The starting design is a helical minibinder of 92 residues that rests on a putative pre-16S rRNA nuclease from Gammaproteobacteria.

Target sequence: MTTPTLILALDFGVKKMGMALGNTLTADARPFDILAMDNGQPDWDNLLGIIEQWRIDVVVVGLPLNMDGTDSMLSKRAAKFARRLAHRLGERHLPVQVYMYDERLSSHEARMMAWERGWIKHERDPIDDVSACLLVDGYFNSPELARYVGSYHDNEQKGKD

Starting binder sequence: MSKEKEIKFLTEMIILMDLILELIDAYRRGESMEVMEKIGKKILKRFPKVFTEEDKEKMKEIVTKGMSDREASRELIKMYLEAFEKLRKLYQ

Modelled complex:
């Protein structure tokens, strides 16, 4: 029996960030929470505490590219956040791998999923953590499309940004 | 901890996490108290060395207080983290 892997997916935003959990034992993605963000910055102690306490093995950060595959302003900020996350995980010596995953076309799909599963009751209900579920699903179904950012082991070489 | 005990612990931790998230999902969907009580009973039955009847009543209190979805989620996650430490001790 192989060691099960626990995955935290993050749908980055400048004002809020959706979080979802997945694992290799059940392969189910579940919405977890939506964190407040201050101009793209989380409460780092809170976020890193969640990662440590839940024993997260892999973090997947959404990469909101433009439809033509070029970087958007938000995708550039998401990439910066992912690099900062990898650095801070290294500072705490947490053995966590950080990836980014393309999330083009995810917003309509997330809304449909939320309705189908009864996770929302009204059209205006927030779906940020449901959107993060699609990142978990994407990572499980097509892990070769994930873009590696960093890990604790890489930070042993004096972590580079 | 041996490799086999570590895998067993991580498996149990994930099952516990999934059950807690199932309760949170049911709350967010506005499921009946009967549905939420059934999930709570499943948690106690699966993890009898970690949860007591008092913990079941605490879960019920959380879901009946009229909390926002986020407040309820945070309280249930806190219970999970406390239970996680008890589960860890059982595998030491």
């Amino acid at each position: 029996m192989t060691t099960p892997t626990l995955i935290l997916a993050l749908d980055f935003g400048v004002k809020k960030m959706g979080m979802a959990l997945g694992n290799t034992l059940t392969a189910d993605a579940r919405p977890f929470d939506i964190l407040a963000m201050d101009n793209g910055q989380p409460d780092w102690d809170n976020l890193l505490g969640i990662i440590e306490q839940w024993r997260i093995d892999v973090v997947v950060v959404g990469l909101p590219l433009n439809m033509d595959g070029t970087d958007s302003m938000l995708s550039k900020r998401a990439a910066k956040f992912a690099r900062r996350l990898a650095h801070r995980l290294g500072e705490r010596h947490l053995p966590v791998q950080v990836y980014m995953y393309d999330e083009r076309l995810s917003s309509h799909e997330a809304r449909m999923m939320a309705w189908e599963r009864g996770w929302i009751k009204h059209e205006r209900d927030p779906i940020d953590d449901v959107s993060a579920c699609l990142l978990v699903d994407g990572y499980f179904n097509s892990p070769e499309l994930a873009r590696y950012v960093g890990s604790y082991h890489d930070n042993e070489q004096k972590g580079k940004d | 901890m041996s490799k086999e005990k570590e895998i067993k612990f991580l498996t149990e931790m994930i099952i516990l996490m999934d059950l807690i998230l199932e309760l949170i999902d049911a709350y967010r969907r506005g499921e009946s108290m009967e549905v939420m009580e059934k999930i709570g009973k499943k948690i106690l039955k699966r993890f009898p060395k970690v949860f007591t009847e008092e913990d079941k009543e605490k879960m019920k209190e959380i879901v009946t207080k009229g909390m926002s979805d986020r407040e309820a989620s945070r309280e249930l996650i806190k219970m999970y983290l406390e239970a996680f430490e008890k589960l860890r001790k059982l595998y030491q």

Binder helix 1 runs from the target's N-terminus, across its strand residues L6, L21 and R30, to the loop around W119. Helix 4 lies alongside, against the target's F32, D33, I34 and W54. All structures and binding changes described here are computational predictions, not experimental observations. Each change is made in the binder, on the best design so far.

## Variant 1: positions 22 and 70

E22→Q with R70→L is predicted to diminish binding. Binder E22 only grazes target R30, but R70 forms a salt bridge with target D33 and lies against I34. Leucine cannot supply that charge, a plausible cost, although the variant's placement is too uncertain to tell.

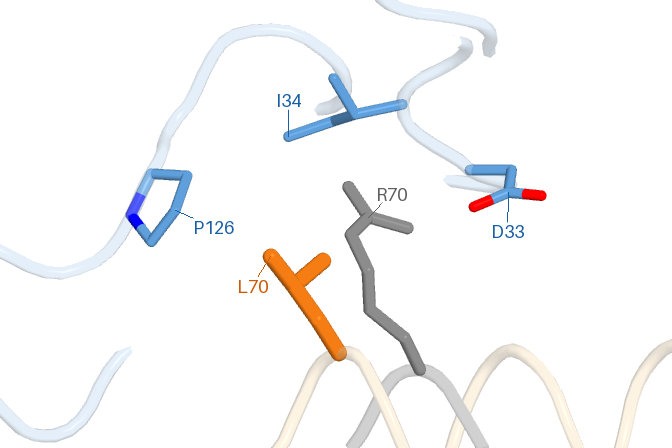
R70→L near target D33, I34 and P126, with the old side chain gray, the new one orange and target residues blue. Only one of the repeated predictions is pictured each time, with dashes for its possible hydrogen bonds; a bond that most other predictions lack is treated as absent in the text.

## Variant 2: positions 21 and 80

L21→F with Y80→F is predicted to boost binding greatly. Binder L21 rests only on target R30, whereas phenylalanine also reaches the target's L21, F32 and W54, apparently filling a hydrophobic patch. Binder F80 keeps the tyrosine's contact with W54. Nearby, binder R74 now meets target D33, while R70 turns toward P126 and D129. The contacts point to F21, though the changes are not separated. Both carry forward.

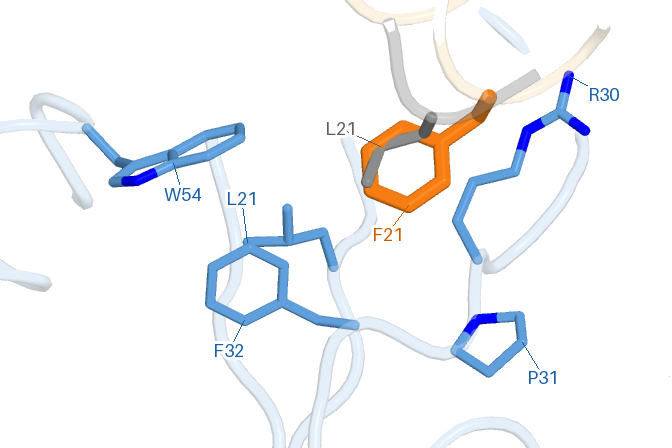
L21→F among target L21, R30, P31, F32 and W54.

## Variant 3: positions 11 and 70

T11→I with R70→K is computed to be strongly unfavorable. Binder I11 adds target P4 to its contact with L25. Lysine, however, gives up R70's packing against target I34, its hydrogen bond to the P126 backbone and its salt bridge with D129. Binder R74 also loses its packing on target D33. Positive charge alone seems a poor substitute for arginine's reach and broad hydrogen-bonding head.

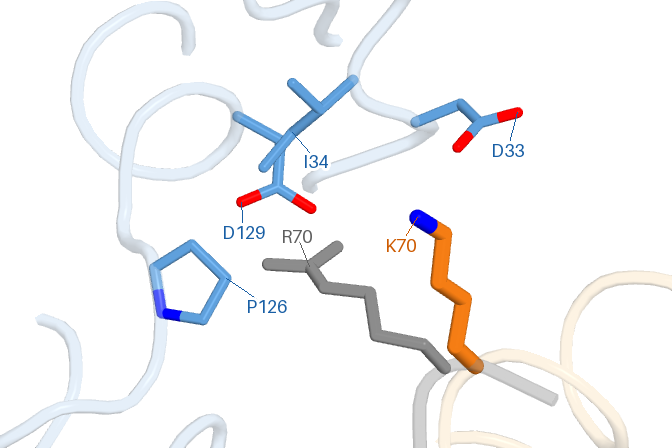
R70→K beside target D33, I34, P126 and D129.

## Variant 4: positions 25 and 81

Together, D25→N and L81→I are predicted to destabilize the complex substantially. Asparagine keeps binder D25's hydrogen bond to target W119, but loses the packing there and the salt bridge with R30. Binder I81 touches target Q53 and W54 just as leucine does, so the missing charge is the likelier cause.

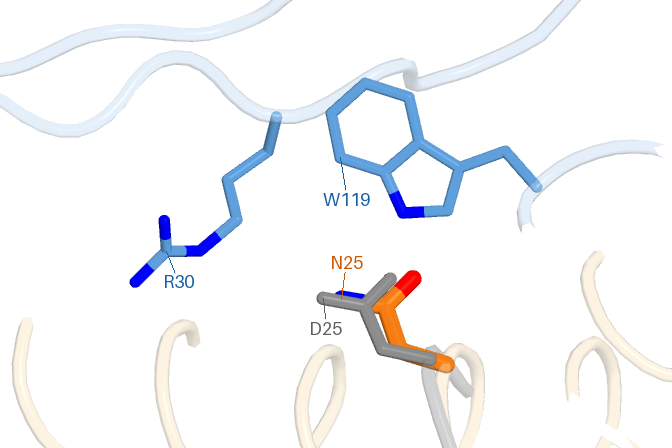
D25→N with target R30 and W119.

## Variant 5: positions 33 and 88

M33→Q with R88→F is computed to be unfavorable. Binder position 33 has no lasting contact with the target either way. F88 trades arginine's hydrogen bond to the target's Q53 backbone for packing against R55, and binder E6 loses its salt bridge with R55. The new packing may not repay those polar losses.

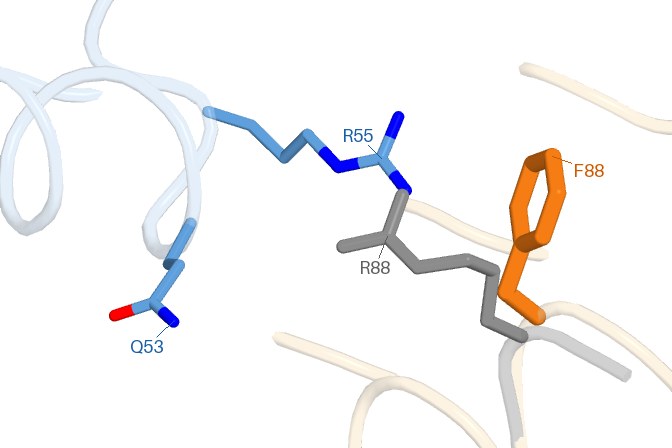
R88→F next to target Q53 and R55.

## Variant 6: positions 28 and 70

R28→T with R70→Y is predicted to diminish binding sharply. Both binder arginines pair with target D129, and R28 also leans on W119. Neither replacement is charged, which probably leaves D129 without a partner, but no reliable binding arrangement emerges to confirm this.

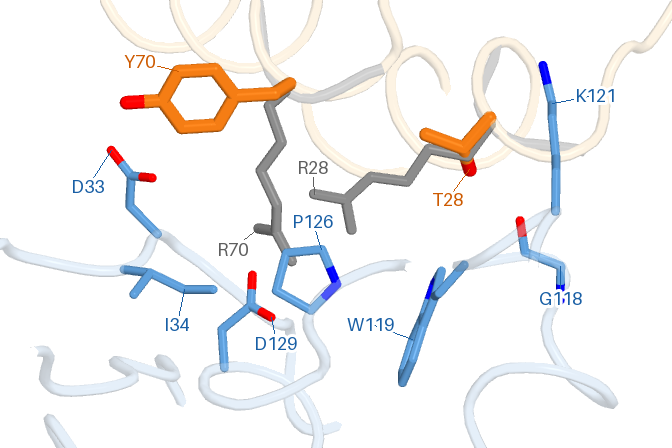
R28→T and R70→Y, overlaid on the earlier design's pose, near target I34, W119, P126 and D129.

## Variant 7: positions 17 and 25

The pair M17→L and D25→Q is computed to be highly unfavorable. Binder M17 lies against target W54, where branched leucine might fit less well, and glutamine again removes the charge facing target R30. The variant cannot be docked with confidence, so both explanations are tentative.

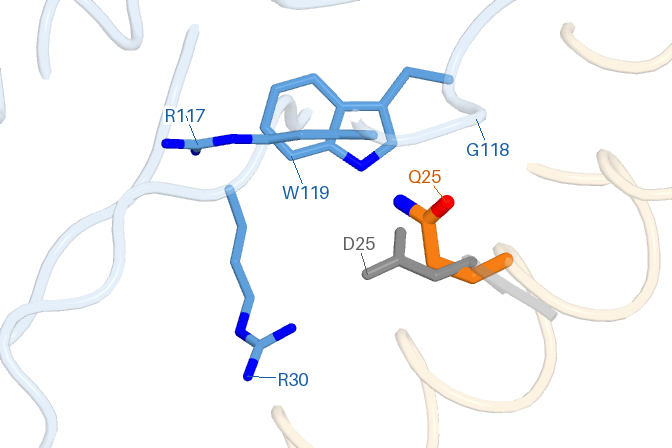
D25→Q near target R30, R117, G118 and W119.

## Variant 8: positions 7 and 14

I7→V with I14→R is predicted to destabilize the complex markedly. Valine loses target M1 and scarcely reaches T3. Binder R14 gains a hydrogen bond to the target's R55 backbone and a salt bridge with D57, but abandons isoleucine's packing against N23 and L25. A compact hydrophobic residue may matter more here than the new polar bonds.

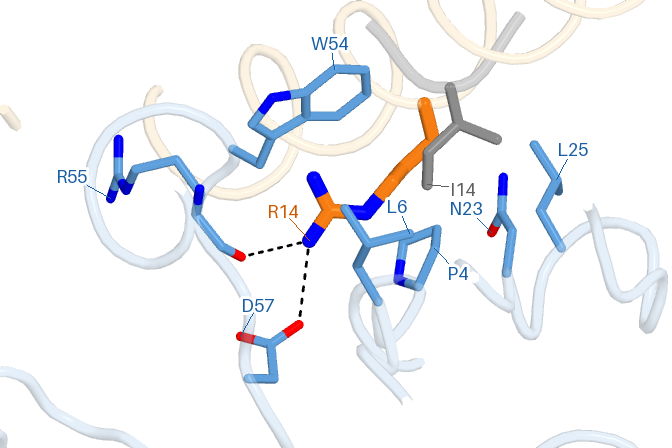
I14→R among target P4, L6, N23, L25, R55 and D57.

## Variant 9: positions 7 and 74

Combining I7→V with R74→K is predicted to diminish binding. This time valine retains the contacts with target M1 and T3. Binder R74 packs and pairs with target D33, which lysine merely brushes, so the lost salt bridge is the more evident explanation.

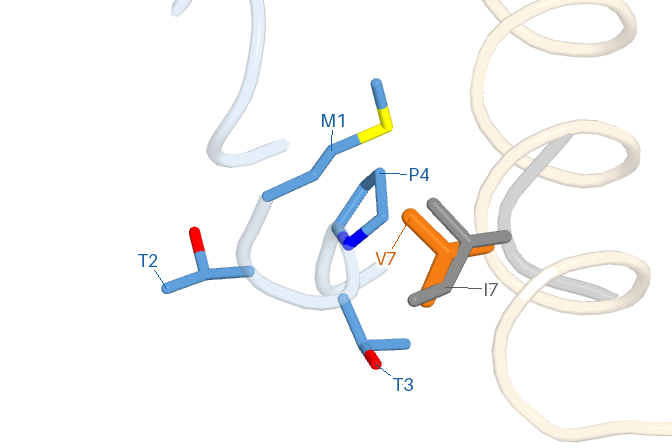
I7→V beside target M1, T2, T3 and P4.

## Variant 10: positions 22 and 28

E22→H with R28→W is computed to be very unfavorable. The changes remove an acid near target R30 and the arginine that pairs with target D129. Tryptophan could in principle pack against target W119, but cannot form a salt bridge. Where this variant sits is unresolved.

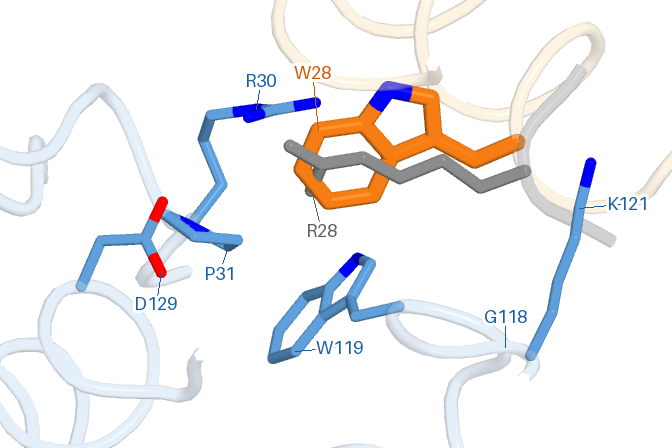
R28→W near target R30, P31, W119, K121 and D129.

## Variant 11: positions 18 and 74

D18→Q with R74→H is predicted to diminish binding severely. Binder D18 has only glancing contact with target T26 and R30, while R74 pairs with D33. Histidine, shorter and mostly neutral, is unlikely to preserve that pairing, though without a dependable pose neither change can be singled out.

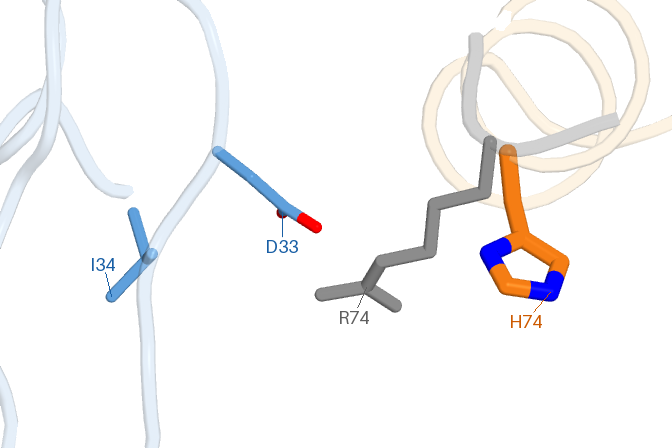
R74→H, overlaid on the earlier design's pose, beside target D33 and I34.

## Variant 12: positions 69 and 70

D69→A with R70→N is predicted to destabilize the complex greatly. Binder D69 loses its salt bridge with target K121, and R70 its hold on I34, P126 and D129. Neither short, neutral replacement makes steady contact, suggesting that this end of helix 4 depends on charged side chains.

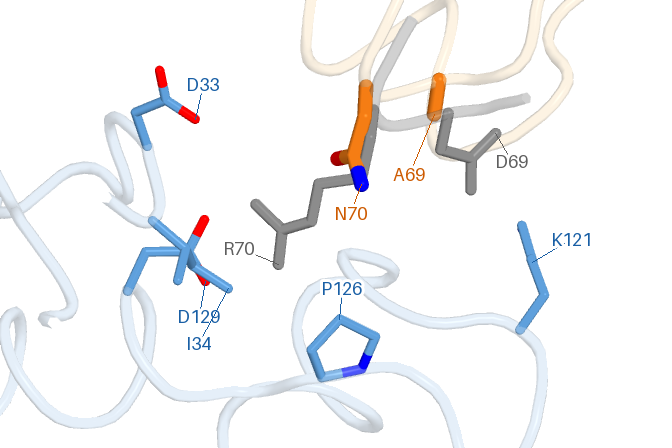
D69→A and R70→N near target I34, K121, P126 and D129.

## Variant 13: positions 10 and 22

L10→K with E22→D is predicted to boost binding. Binder L10 rests on target P4 and R55. Lysine lays its hydrocarbon stem along T3, P4 and L6, hydrogen-bonds to the R55 backbone and pairs with D57. These are the polar partners R14 found, now reached with binder I14 still in place. Meanwhile, D22 turns a marginal contact with target R30 into a salt bridge. Either change could contribute, and both are kept.

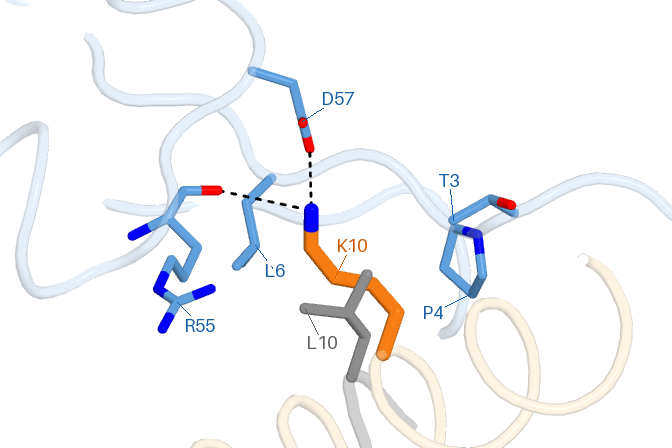
L10→K among target T3, P4, L6, R55 and D57.

## Variant 14: positions 18 and 21

D18→S with F21→Q is computed to be unfavorable. Serine loses the hydrogen bond that binder D18 now makes to target T26. Glutamine still lies against target R30, but loses the backbone hydrogen bond there and the packing with the target's L21, F32 and W54. That fits the idea that this patch favors a large hydrophobic ring.

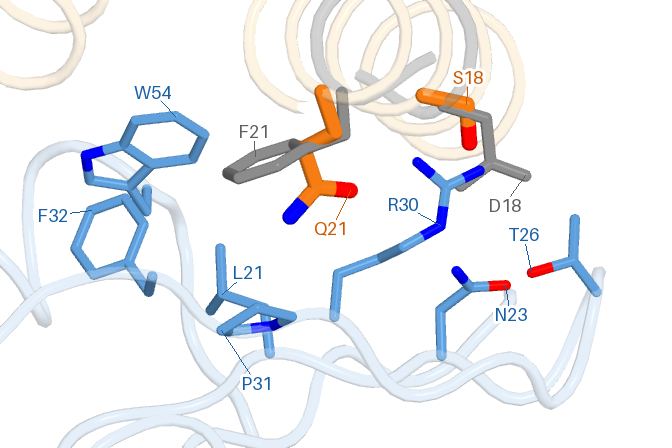
D18→S and F21→Q near target L21, T26, R30, F32 and W54.

## Variant 15: positions 9 and 15

F9→K with I15→M is predicted to destabilize the complex heavily. Binder F9 and I15 only skim target R55 and L25, respectively, and the variant has no trustworthy placement. The contacts do not explain so large an effect.

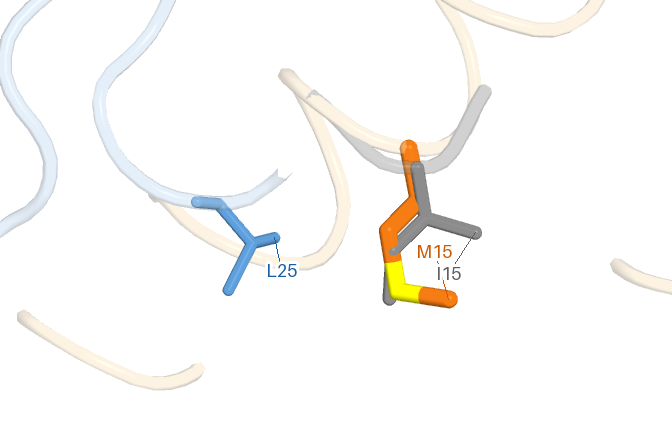
I15→M beside target L25.

## Variant 16: positions 18 and 77

D18→E with I77→Q is predicted to stabilize the complex. The longer acid keeps its hydrogen bond to target T26, adds one to N23 and forms a salt bridge with R30, despite approaching the like charge of target D28. Binder Q77 preserves isoleucine's packing against target F32 and W54 and adds a hydrogen bond to the F32 backbone. Both appear to add polar bonds without sacrificing packing, and both join the best design so far.

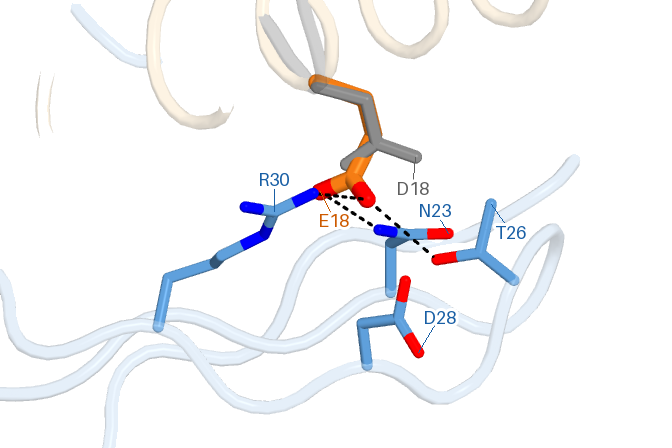
D18→E among target N23, T26, D28 and R30.

## Variant 17: positions 11 and 25

T11→S with D25→E is predicted to leave binding essentially unchanged. Serine, like threonine, hardly touches target P4 and L25. Glutamate keeps the salt bridge with target R30 and packs against W119. Set against the variants carrying N25 or Q25, this suggests that charge matters more than length here. Neither change is retained.

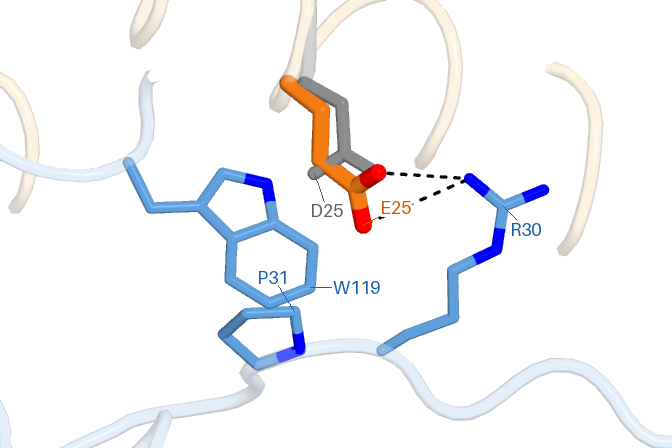
D25→E near target R30, P31 and W119.

## Variant 18: positions 7 and 29

I7→V with R29→G is computed to be roughly neutral. Valine keeps target M1 and T3 but loses T2, and glycine gives up most of arginine's packing against target R117 and G118. These peripheral contacts seem dispensable, so the earlier losses with V7 probably owe more to its partner changes. The best design so far stands.

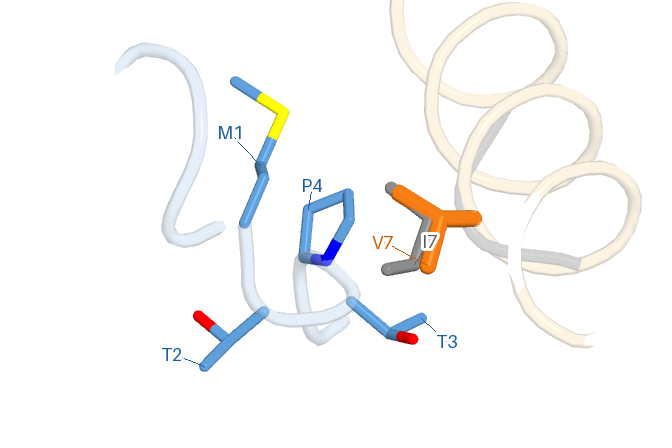
I7→V against target M1, T2, T3 and P4.

## The final design

Variant 16 is the best overall, carrying L10→K, D18→E, L21→F, E22→D, I77→Q and Y80→F. It is predicted to bind far more strongly than the starting design, with a confidently modelled interface.

Final binder sequence: MSKEKEIKFKTEMIILMELIFDLIDAYRRGESMEVMEKIGKKILKRFPKVFTEEDKEKMKEIVTKGMSDREASRELQKMFLEAFEKLRKLYQ

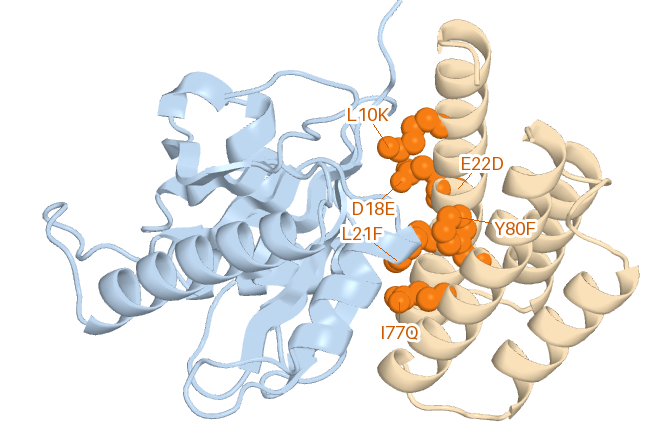
The final complex, with the target pale blue, the binder pale orange and side chains that differ from the start as orange spheres.

## What this target wants

The predictions favor a hydrophobic center bordered by matched charges, though paired changes make each position's share an inference. At the center, an aromatic residue at binder position 21 covers the target's L21, F32 and W54, supported by binder M17, F80 and L81. Binder I14 covers target P4, N23 and L25. Long polar side chains suit positions where they can both pack and bond, with binder K10 reaching target D57 and Q77 the F32 backbone.

Around this center, the predictions favor acids at binder positions 18, 22 and 25 facing target R30, and at 69 facing K121. They favor arginines at binder positions 28 and 70 for target D129, and at 74 for D33. Positions 7 and 29 appear tolerant of smaller residues.

The changes to avoid, by these predictions, are neutralizing those charges, replacing R70 or R74 even with lysine, and putting arginine at 14 or glutamine at 21. Sparse contact does not guarantee freedom to substitute, as the computed loss with positions 9 and 15 shows.